Fitting a nanobody to the bacterial protein Slr1614

A binder that covers charged groups and exposed backbone takes away their water and must offer something in return. The site considered here, on the bacterial protein Slr1614, poses this problem in a small space: acidic side chains and peptide groups lie among nonpolar residues such as proline, valine and methionine. Every structure and binding effect described below is a computed prediction, not a measurement.

The target sequence is: MFLHITAVTYLHEYQIDVLFNNGRRGVVDLRCELNGKMFEPLRELPLFAQVAIDPELETVVWPNGADFAPEFLYYLAFRDDPALQEQFQRWGYCAAPVEPRQTERRAPKRQKKPSARRVPVA

The starting nanobody, numbered sequentially along its chain, is: QVQLVESGGALVQPGGSLRLSCAASGFIFSIQFMRWYRQAPGKEREWVAGIYIETGYTSYEDSVKGRFTISRDDARNTVYLQMNSLKPEDTAVYYCAKIEFRGGRVIPDYWGQGTQVTVSS

Modelled complex:
Amino acid sequence: MFLHITAVTYLHEYQIDVLFNNGRRGVVDLRCELNGKMFEPLRELPLFAQVAIDPELETVVWPNGADFAPEFLYYLAFRDDPALQEQFQRWGYCAAPVEPRQTERRAPKRQKKPSARRVPVA
Amino acid sequence: QVQLVESGGALVQPGGSLRLSCAASGFIFSIQFMRWYRQAPGKEREWVAGIYIETGYTSYEDSVKGRFTISRDDARNTVYLQMNSLKPEDTAVYYCAKIEFRGGRVIPDYWGQGTQVTVSS
């Protein structure tokens, strides 16, 4: 089953509340993820606060075209859940985290890719 | 007043190519999110491709990836859809849309009148 995001709400600073299609809801702090050409402009809070669900991509997007994979946001929201660690390993997220200033992330299998964020996490 | 005018639709053979244009006016083009949609007879309108004008970031529906290219000409406030390797299933009215971020959702706010593309063997 492909993971999708069905709702998003801006909270404050770089935090968003995300509802996933499996019924789980979580808060994601993106402060350390806004690096590189596509994401650095999102450090401006008025732009960051414009986050929205794109029904065609079924994930969060910003007016400059930035987006994140639903699996990456799920990982950030629930990274400490012991029941999910095997799933995160299958997605490639529990390897050594890449520093927040990097623009590359490992893309999970069969996932939509933002053009700026789809690289392996080392 | 927002106005979107599509052009370039035609009858073409399978395997052929066609370029659609969407001339835009009545808004600040350089900061817009623009999309092409299409609607075949008896079917719902579906997304085809999108472009964020300021950044040049593009996205495509899976069935057109590698065959269609969305682009823009900022001097003419125009968005293009280059369609290569056309198939009969690409037959549709193609619509240009200006996209708005409203109430936590991405929405087509304004539409053009559409241009007919017919791919016939």

In the starting model, binder Arg35 in CDR1 forms a salt bridge with target Asp54, and framework Trp47 rests on target Glu56 and Leu57. CDR2 covers the target loop from Pro63 to Gly65, while CDR3 pairs its backbone with target Ile53, in a strand. This design is the first running best.

What happens when binder isoleucine 28, in CDR1, changes to threonine?

Result: The substitution is predicted to be harmless, but brings no gain. Neither side chain keeps a steady contact with the target, and although the modelled pose shifts, the running best stays as it is.

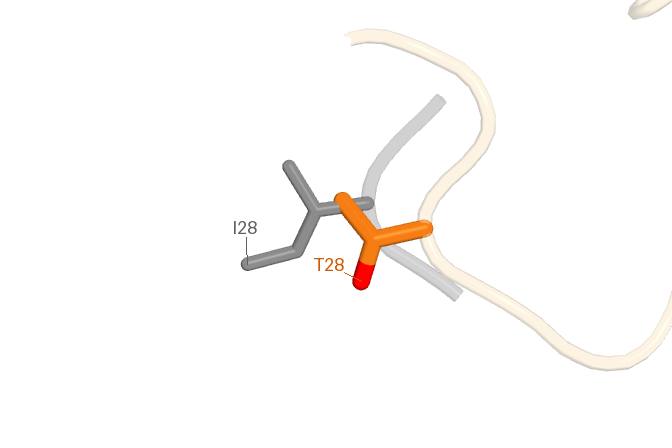
Isoleucine 28 to threonine, with the old side chain gray and the new one orange; target residues, blue in close-ups, are too distant to appear here. In every panel, a dashed line is a polar contact in that particular model; the text counts only contacts that most of the models share.

How does the binder respond to tyrosine 57 to lysine, in CDR2?

Result: This mutant is expected to reduce affinity greatly and is dropped. The tyrosine lies against target Met38, Gly65 and Ser115 and hydrogen bonds to the Ser115 backbone, whereas the mutant cannot be placed reliably. A charged amine probably suits the surface around Met38 poorly.

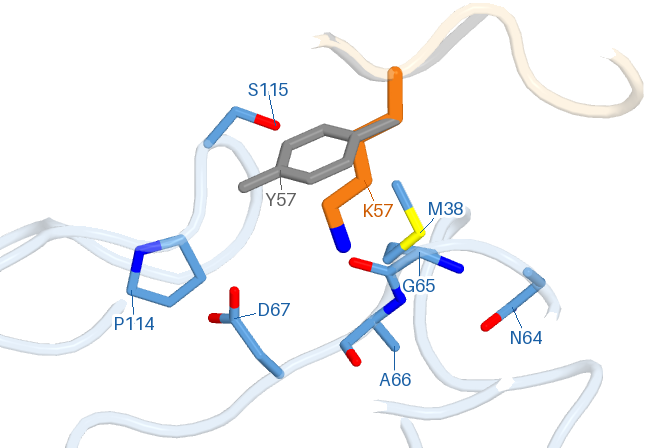
Tyrosine 57 to lysine, laid onto the earlier pose, near target Met38, Gly65 and Ser115.

What does arginine 105 to tyrosine do in the binder's CDR3?

Result: It is predicted to be helpful, and the mutant becomes the running best. Arginine only grazes target Thr6, Ala52, Ile53 and Pro55, while tyrosine settles against Ile53. A flat ring plausibly covers this nonpolar residue better than a flexible, charged chain does.

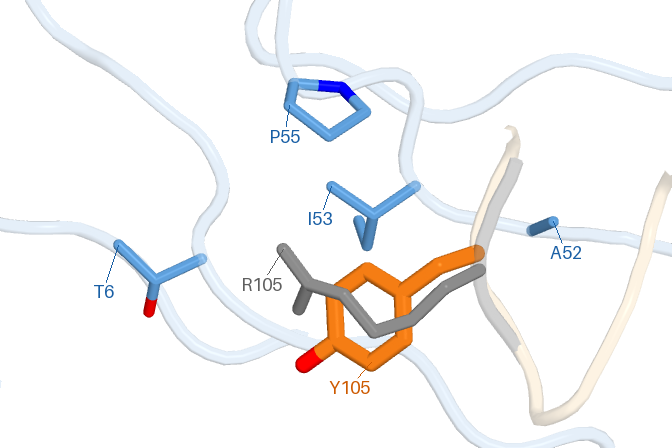
Arginine 105 to tyrosine, with target Thr6, Ala52, Ile53 and Pro55.

What follows from pairing arginine 35 to lysine with tyrosine 57 to isoleucine in the binder?

Result: Together they are expected to enhance affinity, and both are carried forward. Lys35 keeps the salt bridge to target Asp54 and adds one to Glu56, which also gains a hydrogen bond from binder framework Tyr37. Ile57 covers target Met38 and Gly65, as the tyrosine does just before this change. Better pairing with the acids may contribute, but neither substitution is tested alone.

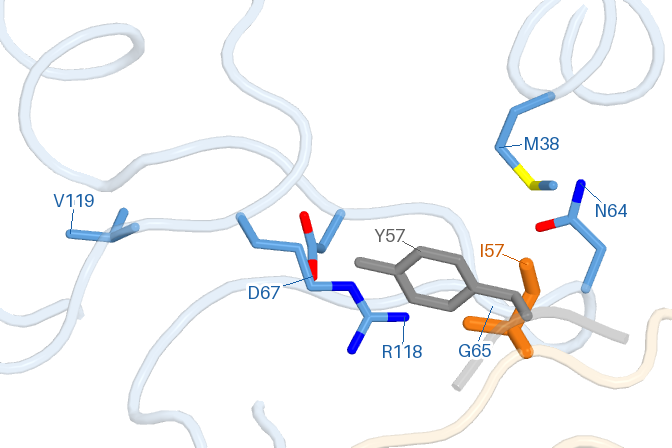
Tyrosine 57 to isoleucine, with target Met38, Asn64 and Gly65.

What if binder tyrosine 52, in CDR2, changes to phenylalanine?

Result: Affinity is expected to stay about the same, so Tyr52 remains. Either ring lies across target Pro63, Asn64 and Gly65, suggesting that the hydroxyl adds little.

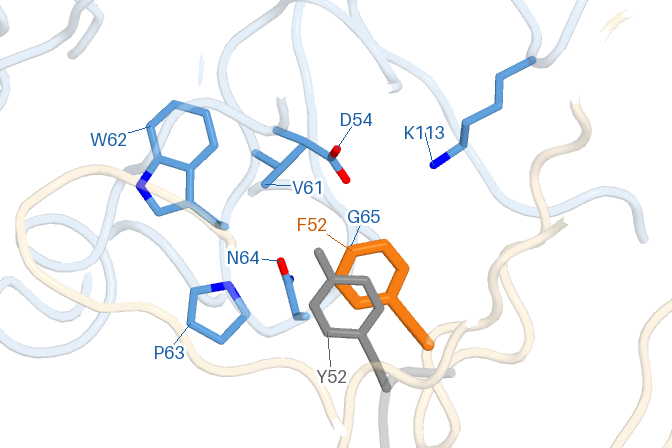
Tyrosine 52 to phenylalanine, with target Pro63, Asn64 and Gly65.

How does glutamine 32 to phenylalanine fare in the binder's CDR1?

Result: The prediction is that it is harmful, and Gln32 stays. Glutamine brushes target Gln50 and Pro63, while phenylalanine finds no lasting partner. Such faint contacts do not readily explain the loss.

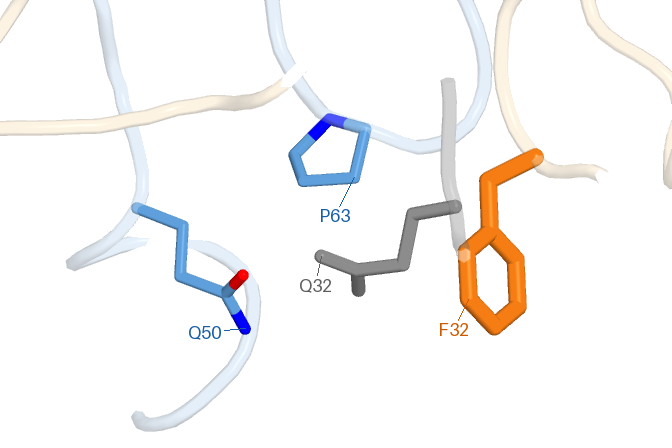
Glutamine 32 to phenylalanine, with target Gln50 and Pro63.

What comes of changing binder threonine 55 to asparagine, in CDR2?

Result: The change is expected to reduce affinity sharply and is not kept. Both residues hydrogen bond to the backbone of target Asn64, but only threonine also fits closely against that residue. Its branched, methyl-bearing side chain may supply packing that the hydrogen bond cannot replace.

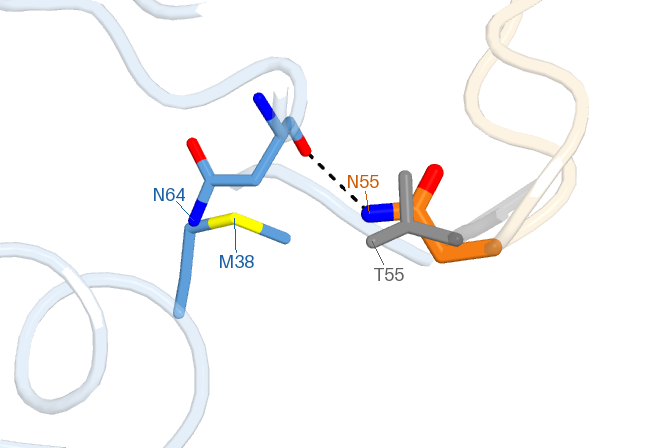
Threonine 55 to asparagine, with target Met38 and Asn64.

What if the binder combines tyrosine 52 to phenylalanine with isoleucine 57 to tyrosine?

Result: This pair is predicted to be harmful and is set aside. Phe52 extends its contacts to target Val61, and binder Tyr37 comes to rest on target Glu56, but Tyr57 keeps only Gly65 and loses Met38. Since Phe52 alone is neutral, position 57 is the likelier cause, at least in this combination.

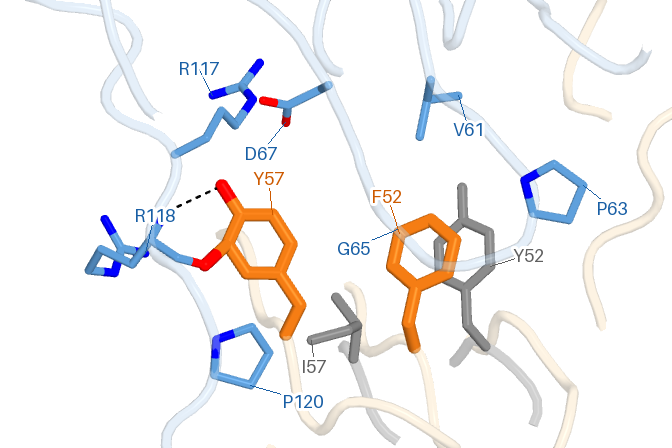
Isoleucine 57 to tyrosine and tyrosine 52 to phenylalanine, with target Val61, Pro63 and Gly65.

What is the effect of returning binder tyrosine 105 to arginine?

Result: The reversal is predicted to be very harmful, so Tyr105 stays. In the running best, the tyrosine both leans on target Ile53 and hydrogen bonds to the Thr6 backbone. Arginine merely skims Ala52 and Ile53, and the pose moves, suggesting that the tyrosine helps seat CDR3.

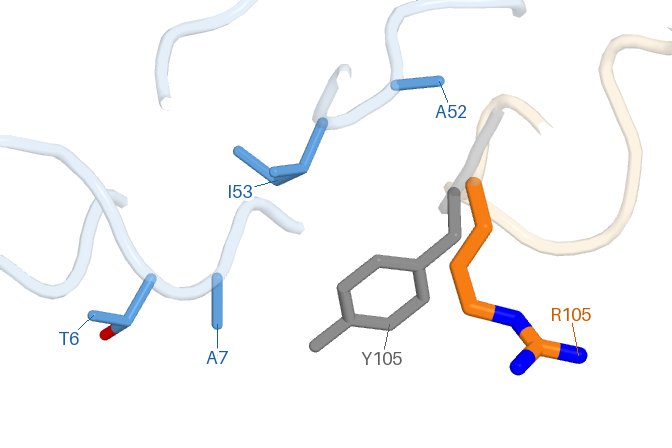
Tyrosine 105 to arginine, with target Thr6, Ala7, Ala52 and Ile53.

How do phenylalanine 101 to tyrosine and tyrosine 105 to isoleucine act together in the binder's CDR3?

Result: They are expected to reduce affinity greatly, and neither is kept. Phe101 nestles against target Ala52, Val61, Trp62 and Pro63, and Tyr105 holds Thr6 and Ile53, but the mutant has no dependable pose. A hydroxyl in a nonpolar patch or the missing ring at 105 could be responsible; the effects cannot be separated.

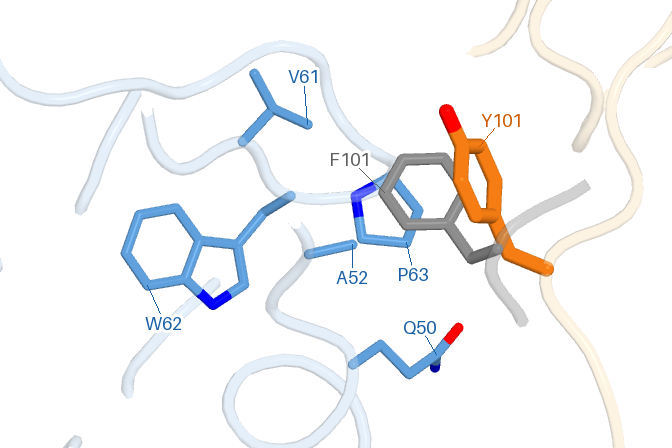
Phenylalanine 101 to tyrosine, laid onto the earlier pose, near target Ala52, Val61, Trp62 and Pro63.

What about binder phenylalanine 101 to tryptophan?

Result: Tryptophan is expected to enhance affinity and joins the running best. It keeps the contact with target Pro63 and hydrogen bonds to the Gln50 backbone, presumably through the indole NH that phenylalanine lacks. That bond may offset the lost packing on target Ala52, Val61 and Trp62. Elsewhere, binder Lys35 gives up its salt bridge to target Glu56, and binder Val106 its packing against target Ile53.

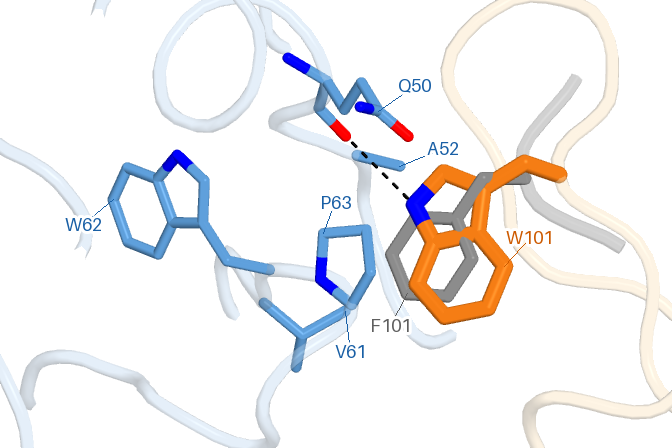
Phenylalanine 101 to tryptophan, with target Gln50, Ala52, Val61 and Pro63.

With Trp101 in place, what does binder tyrosine 52 to phenylalanine do?

Result: Again it is predicted to be harmless without helping, and Tyr52 is retained. The ring still covers target Pro63 to Gly65. Binder Trp101 trades its Gln50 hydrogen bond for contact with target Ala52 and Val61, and binder Lys35 no longer rests on target Glu56, changes that appear to balance.

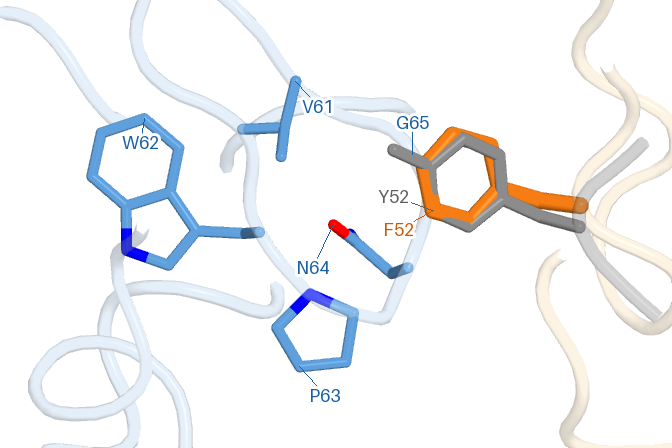
Tyrosine 52 to phenylalanine, with target Val61 through Gly65.

What happens with glycine 104 to arginine, in the binder's CDR3?

Result: This substitution is predicted to be severely harmful and is discarded. Gly104 makes a backbone-to-backbone hydrogen bond with target Ile53, whereas no trustworthy arrangement emerges for the mutant. The pairing may need glycine's small size or its unusual backbone freedom.

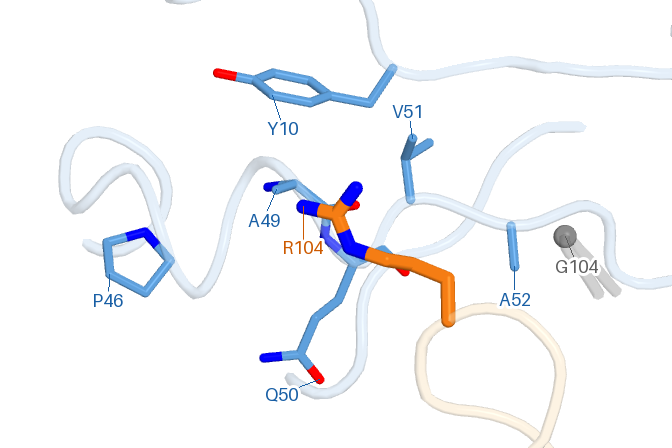
Glycine 104 to arginine, laid onto the earlier pose, near target Tyr10, Gln50, Val51 and Ala52.

How does the binder fare with phenylalanine 33 to glycine, in CDR1, plus tyrosine 105 to tryptophan?

Result: The combination is expected to reduce affinity steeply, and the running best stands. Phe33 has only a glancing contact with target Asp54, while Tyr105 engages Thr6 and Ile53; the mutant's placement is uncertain. Glycine might remove support within the binder, or tryptophan might fit poorly, but neither is isolated.

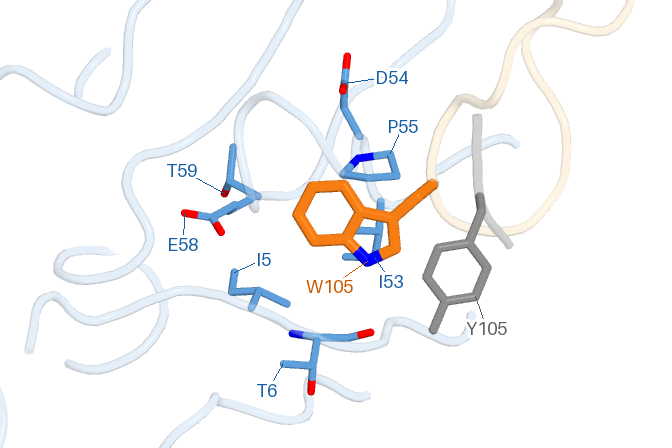
Tyrosine 105 to tryptophan, laid onto the earlier pose, near target Thr6, Ile53 and Pro55.

What does binder glycine 104 to phenylalanine bring?

Result: It is predicted to be highly harmful, so Gly104 stays. The model no longer settles on a pose in which to assess the backbone bond to target Ile53. Since aromatic and charged replacements fare alike, bulk or backbone geometry is a likelier cause than charge.

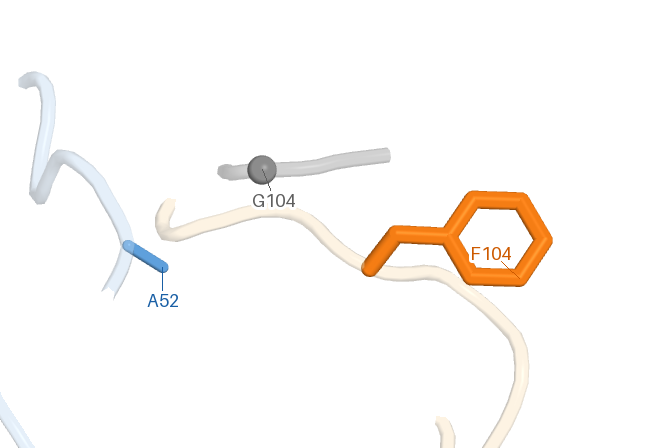
Glycine 104 to phenylalanine, laid onto the earlier pose, near target Ala52.

How does tyrosine 105 to arginine behave now that the binder carries Trp101?

Result: Once more it is expected to reduce affinity greatly and is rejected. The hydrogen bond to target Thr6 and the packing against Ile53 give way to faint contacts with Thr6, Ala52, Ile53 and Pro55, and the binder shifts. Trp101 apparently cannot compensate.

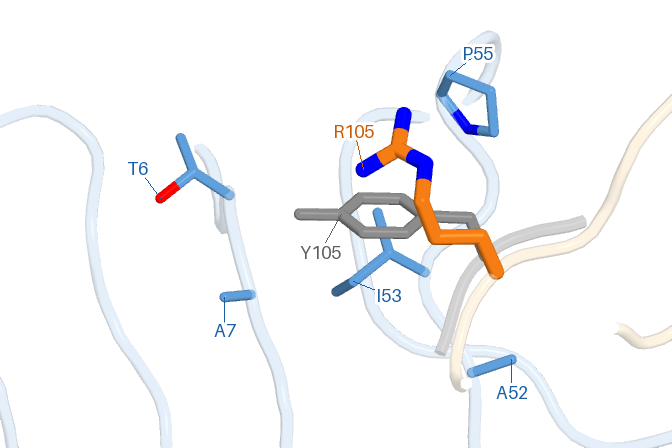
Tyrosine 105 to arginine, with target Thr6, Ala52, Ile53 and Pro55.

The best design overall carries arginine 35 to lysine, tyrosine 57 to isoleucine, phenylalanine 101 to tryptophan and arginine 105 to tyrosine. Its interface is modelled with confidence, and it is predicted to bind far better than the start.

Its sequence is: QVQLVESGGALVQPGGSLRLSCAASGFIFSIQFMKWYRQAPGKEREWVAGIYIETGITSYEDSVKGRFTISRDDARNTVYLQMNSLKPEDTAVYYCAKIEWRGGYVIPDYWGQGTQVTVSS

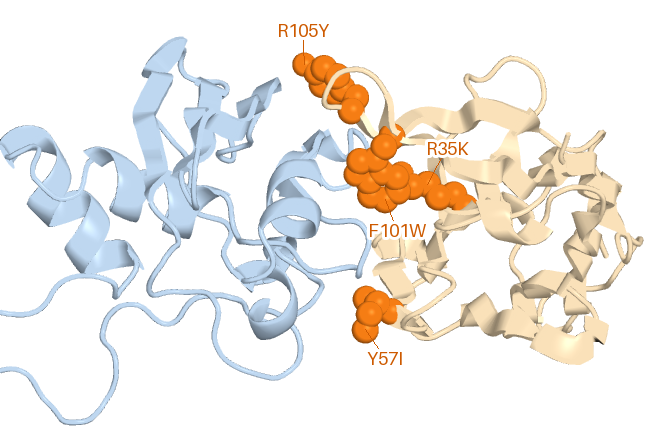
The whole final complex, with the target pale blue, the binder pale orange and side chains that differ from the start as orange spheres.

The predictions favor a binder whose CDR3 pairs with the backbone of target Ile53 through Gly104 and Val106. Beside them they favor aromatic side chains that both pack and reach target backbone: Trp101 at Pro63 and Gln50, and Tyr105 at Ile53 and Thr6. The target's acidic stretch is met by a positive charge at binder position 35, with Tyr37 and Trp47 alongside. In CDR2 they favor a tyrosine or phenylalanine ring at 52, threonine at 55 against target Asn64, and a nonpolar residue such as isoleucine at 57 against target Met38. They argue against bulky residues at binder position 104, arginine at 105, lysine at 57, asparagine at 55 and phenylalanine at 32.